A binder for this site on the Single Cache domain-containing protein has to cover a patch of methionine, valine and aromatic side chains while accommodating the lysines and asparagines around it. The structures and effects on binding described here all came from computational prediction, with nothing measured at the bench.

Target: MGRFSAKLLPAIIGMLVCAPFAQAAGEHGTEAEAQDMVKKAVALVKSAGAEKAYKVFTDHPDGAFKEKDLYVFVYDFEGNCLAQGANAKMVGKNLMSMKDVDGNAFIKGMIDLVKTSSKGWYGPYKFNNPATQSYELKRSYCERGAGDSMVCVGTYFEKK

Starting minibinder: NEGLASFVKLAALFKFDDIEDIDAVPDGDDPYVYKATINFEDGTSEIYRATIDGNKVKFERIQ

The binder had 63 residues, so any higher number belongs to the target, and all changes were made in the binder. Its first helix lay across the patch, while a loop met target S134 and Y135. Each mutant was built from and compared with the working design, the best one so far.

## Mutant 1: L4F/F16W

L4 in the helix grazed target V101, and loop residue F16 had no stable contact. Predicted affinity was about unchanged, so neither change was kept. Binder F4 settled against V101 and W16 brushed K89, suggesting that extra aromatic surface offered little here.

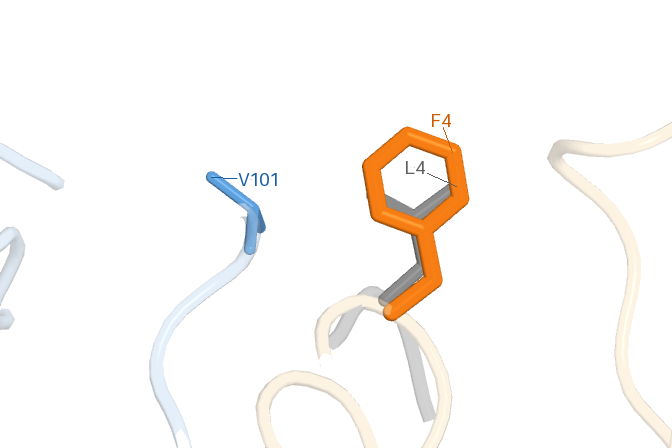
L4F beside target V101, with the old side chain gray, the new one orange and the target blue. Here and below, any dashes link polar atoms that lie close in one sampled model; the text counts only contacts that most of the models share.

## Mutant 2: E2A/D17Q

Helix residue E2 and loop residue D17 formed salt bridges with target K99 and K89, respectively. Replacing both was computed to be roughly neutral, and the working design stayed. A2 lost contact while Q17 still rested on K89. The bridges probably added little, as is common where water competes for charges.

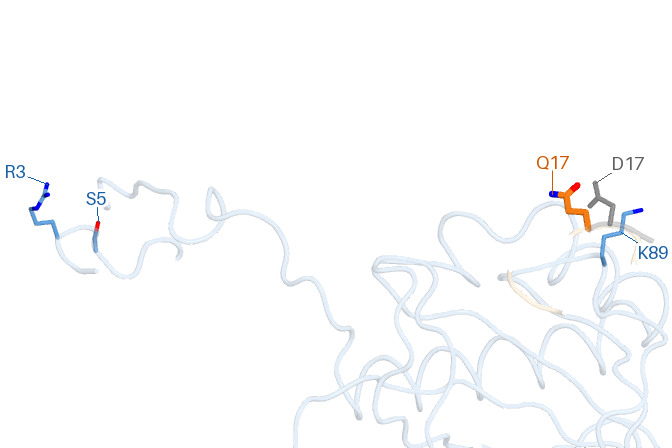
D17Q with target R3, S5 and K89.

## Mutant 3: F16L/E20Q

Neither F16 nor E20, in the first strand, touched the target consistently. Predicted affinity hardly moved, and the pair was dropped. Q20 made no lasting contact, while L16 gained a backbone hydrogen bond to K93 with no evident benefit.

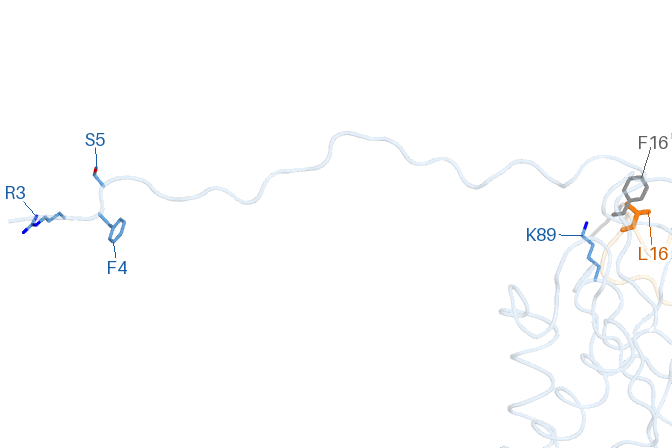
F16L with target R3, F4, S5 and K89.

## Mutant 4: S6I/E41Q

S6 in the helix lay against target K99 and hydrogen-bonded to its backbone, while loop residue E41 paired with K93. Predicted affinity decreased, and the mutant was discarded. No reliable binding arrangement emerged. Isoleucine lacks serine's hydroxyl and glutamine lacks glutamate's charge, so either loss could have mattered.

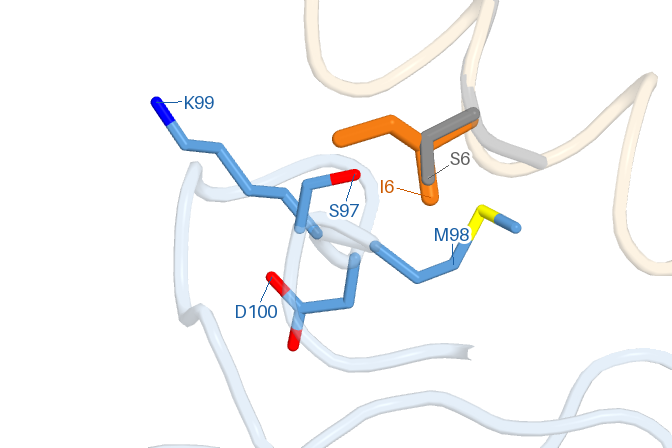
S6I overlaid on the earlier pose, near target S97 to D100.

## Mutant 5: L13Q/K56H

Helix residue L13 leaned on target K93, and K56 in the fourth strand on S134. This pair was computed to be unfavorable and was left behind. The binder could not be placed with confidence. Glutamine may have suited lysine's hydrocarbon stem less well than leucine, though K56H could also have been responsible.

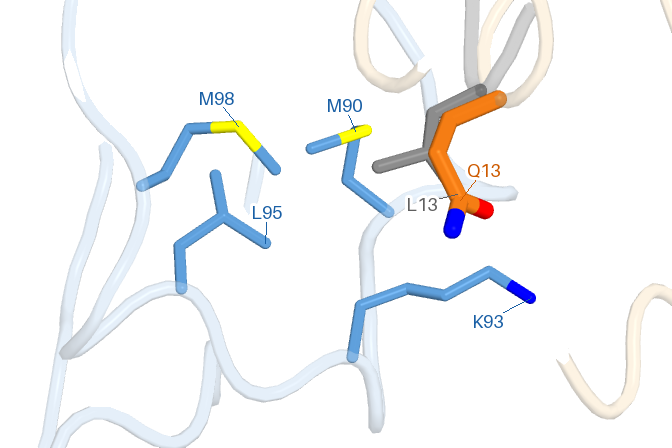
L13Q among target M90, K93, L95 and M98.

## Mutant 6: F14H/D17W

Helix residue F14 nestled among target N87, M90, F127, N128 and P130, and D17 paired with K89. With predicted affinity about level, the working design remained. H14 kept a backbone hydrogen bond to N87 and packed against M90, F127 and N128, while W17 covered A88 and K89. The new packing may have offset the lost contacts.

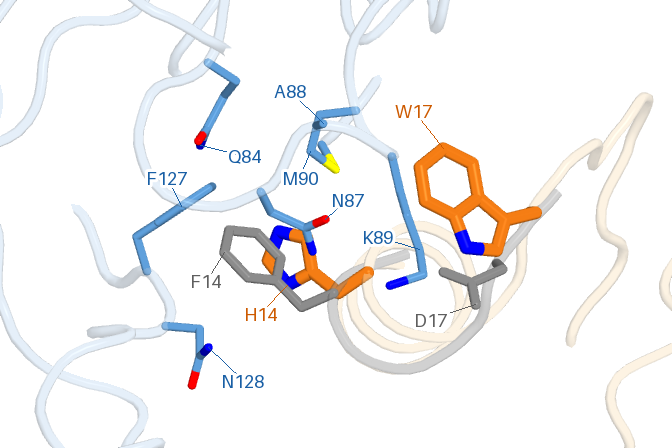
F14H/D17W with target N87 to M90, F127 and N128.

## Mutant 7: F14Y/F40W

F14 occupied that same pocket, whereas F40 in the second strand had no persistent target contact. Predicted affinity increased greatly, making this the working design. Y14 kept most of the packing and added a hydrogen bond to N128. Target K93 exchanged its bonds with I19 and E41 for backbone hydrogen bonds with L13 and F16. The hydroxyl may have helped, or W40 may have acted through the binder's fold; neither change was tested alone.

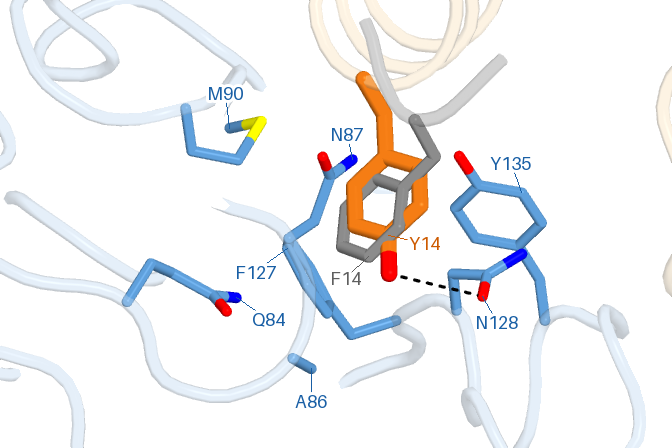
F14Y with target Q84, N87, M90, F127 and N128.

## Mutant 8: L4R/A11I

In the new working design, helix residues L4 and A11 touched target V101 and Y135, respectively. The changes were computed to be unfavorable and were not retained. R4 only skimmed V101, I11 met N128, and the binder shifted, breaking the backbone bond between Y14 and N87. Isoleucine was possibly too bulky for alanine's place.

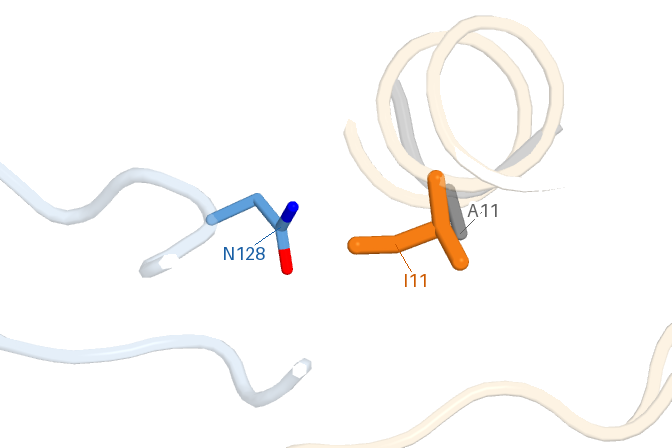
A11I near target N128, with the old binder overlaid on the new pose.

## Mutant 9: K15R/N55W

Helix residue K15 hardly reached target K89. Loop residue N55 lay against S134 and Y135, sharing a backbone-to-backbone hydrogen bond with the latter. Predicted affinity decreased sharply, ruling the pair out. There was no trustworthy pose to inspect, but tryptophan plausibly obstructed the close approach that backbone pairing requires.

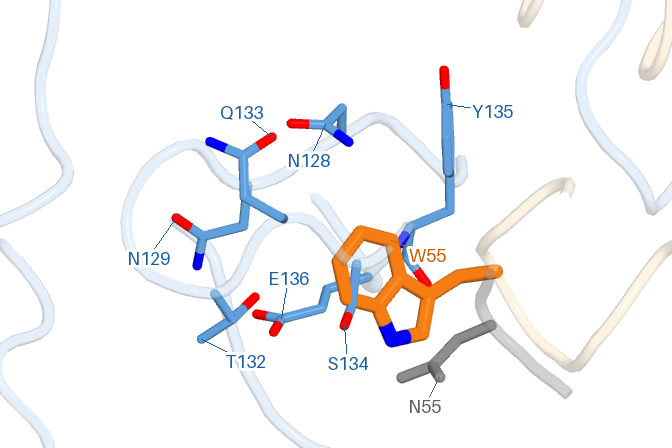
N55W overlaid on the earlier pose, near target T132 to E136.

## Mutant 10: S6D/F7Y

S6 bonded to the target's K99 backbone, and its helix neighbor F7 contacted D100, V101 and Y135. The combination was computed to be unfavorable and was set aside. D6 kept the bond and added M98, while Y7 retained V101 and Y135. Further along, L10 lost F106 and Y14 changed hydrogen-bond partners, so the cost may have been spread along the helix.

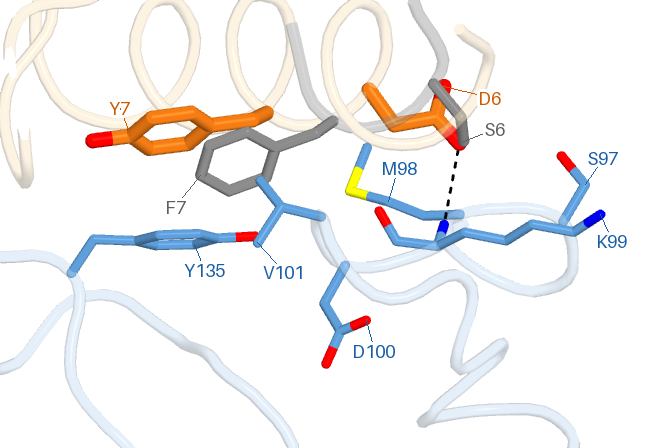
S6D/F7Y with target S97 to V101 and Y135.

## Mutant 11: A11V/K15R

A11 sat against target Y135, with K15 at the fringe of K89. Predicted affinity decreased, so the working design stood. V11 and R15 kept those contacts, but Y14 lost its hydrogen bond to N128. As with isoleucine, a branched residue at position 11 may have disturbed the nearby packing.

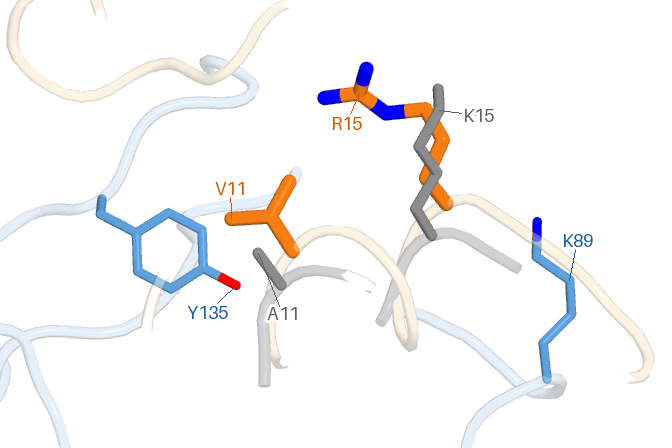
A11V/K15R with target K89 and Y135.

## Mutant 12: L10H/N55M

From mid-helix, L10 reached target L95, M98, F106 and F127, while N55 held the loop against S134 and Y135. The mutant was computed to be strongly unfavorable and went no further. No dependable complex was predicted. A polar histidine in that greasy cluster was a likely cost, although losing N55 may also have contributed.

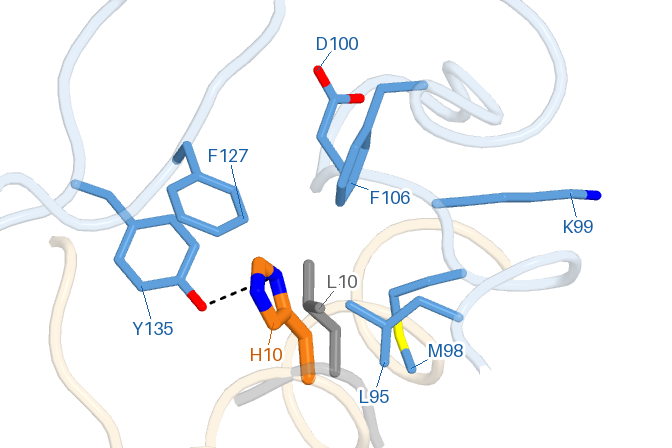
L10H among target L95, M98, F106 and F127.

## Mutant 13: S6D/Y14F

S6 hydrogen-bonded to the target's K99 backbone, and Y14 to N128 within its pocket. Predicted affinity increased, and this became the working design, still carrying W40. D6 kept the K99 bond and touched M98, while F14 gave up the N128 bond and regained P130. The binder shifted, restoring the salt bridge from E2 to K99.

Tyrosine's hydroxyl was evidently dispensable here. Aspartate may have suited the lysine-bearing rim, but mutant 10 suggested that any benefit depended on its neighbors.

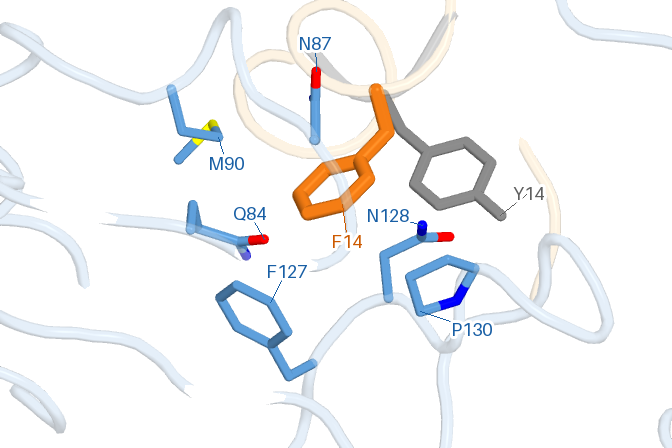
Y14F near target N87, M90, F127, N128 and P130, with the old binder overlaid on the new pose.

## Mutant 14: D6E/E41L

D6 engaged target M98 and the K99 backbone, whereas E41 now only grazed K93. A large decrease in predicted affinity followed, and both changes were rejected. The binder moved, E6 lay on K99 without the hydrogen bond, and L41 found no steady partner. Glutamate may have been too long for that bond, though E41L could not be excluded.

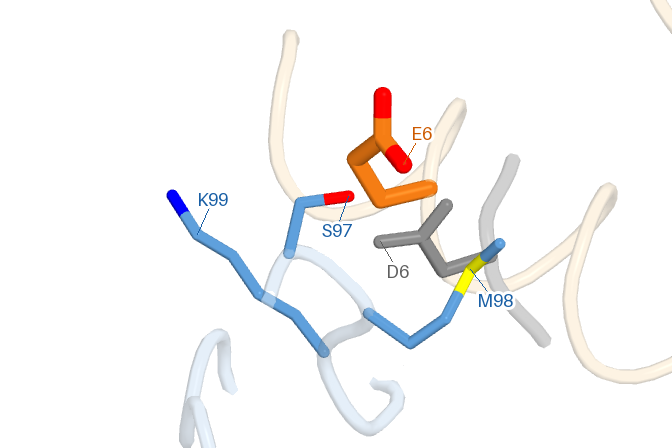
D6E with target S97, M98 and K99.

## Mutant 15: L4R/F7R

L4 rested on target V101, and F7 on V101 and Y135. The two arginines were computed to be favorable and joined the working design. R4 scarcely touched V101, R7 kept both partners, and N55 regained contact with S134. Arginine's long stem can pack while its charged tip stays in water, which may explain why it fitted at position 7. The contacts did not clearly explain the gain.

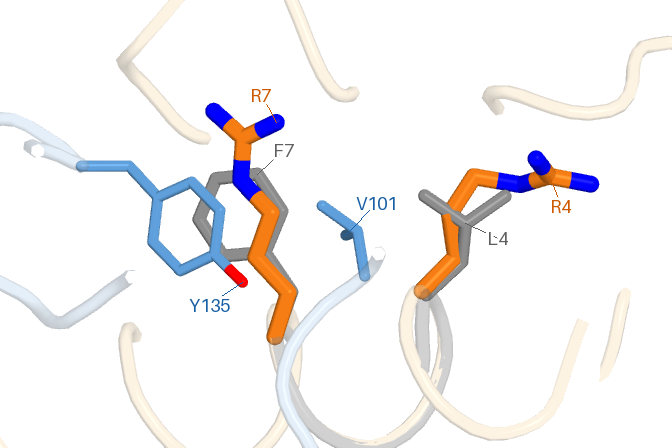
L4R/F7R with target V101 and Y135.

## Mutant 16: D6F/F14H

D6 met target M98 and K99, and F14 filled the pocket around M90 and F127. Predicted affinity decreased steeply, leaving the working design in place. F6 entered the L95, M98, F106 and F127 cluster, L10 moved from M98 to M90, and H14 bonded to N128 and Q133. Since histidine had been tolerated in mutant 6, the likelier cause was F6 pulling the helix out of register.

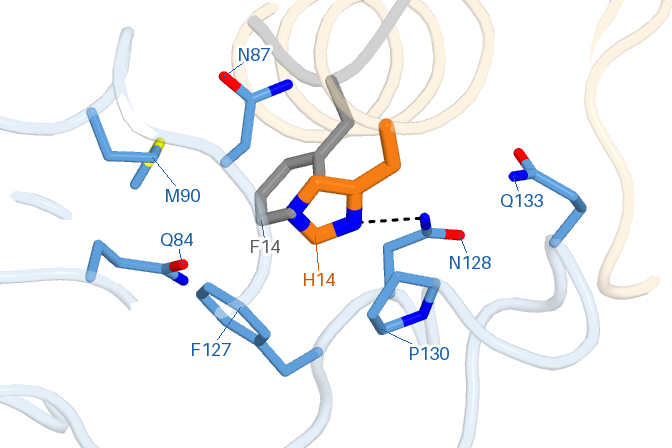
F14H with target N87, M90, F127, N128, P130 and Q133.

## The final design

Mutant 15 was the best overall, carrying L4R/S6D/F7R/F40W, with a predicted affinity far above that of the start.

Final sequence: NEGRADRVKLAALFKFDDIEDIDAVPDGDDPYVYKATINWEDGTSEIYRATIDGNKVKFERIQ

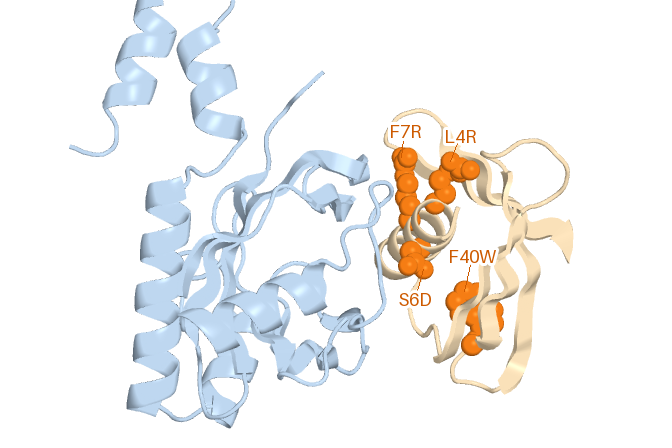
The final complex, with the target pale blue, the binder pale orange and side chains that differ from the start as orange spheres.

Because changes came in pairs, the preferences at single positions remained inferences. The predictions favored a helix with hydrophobic L10 against target M98 and F127, L13 against M90 and K93, and an aromatic ring at position 14. They also favored a short hydrogen-bonding residue at 6, a side chain able to span V101 and Y135 at 7, a small alanine at 11, and N55 pairing its backbone with Y135. W40 accompanied every improvement despite having no steady target contact, while the salt bridges from positions 2 and 17 seemed expendable.

The changes to avoid, by these predictions, were longer or greasy residues at 6, polar ones at 10 or 13, branching at 11, and large hydrophobic replacements at 55.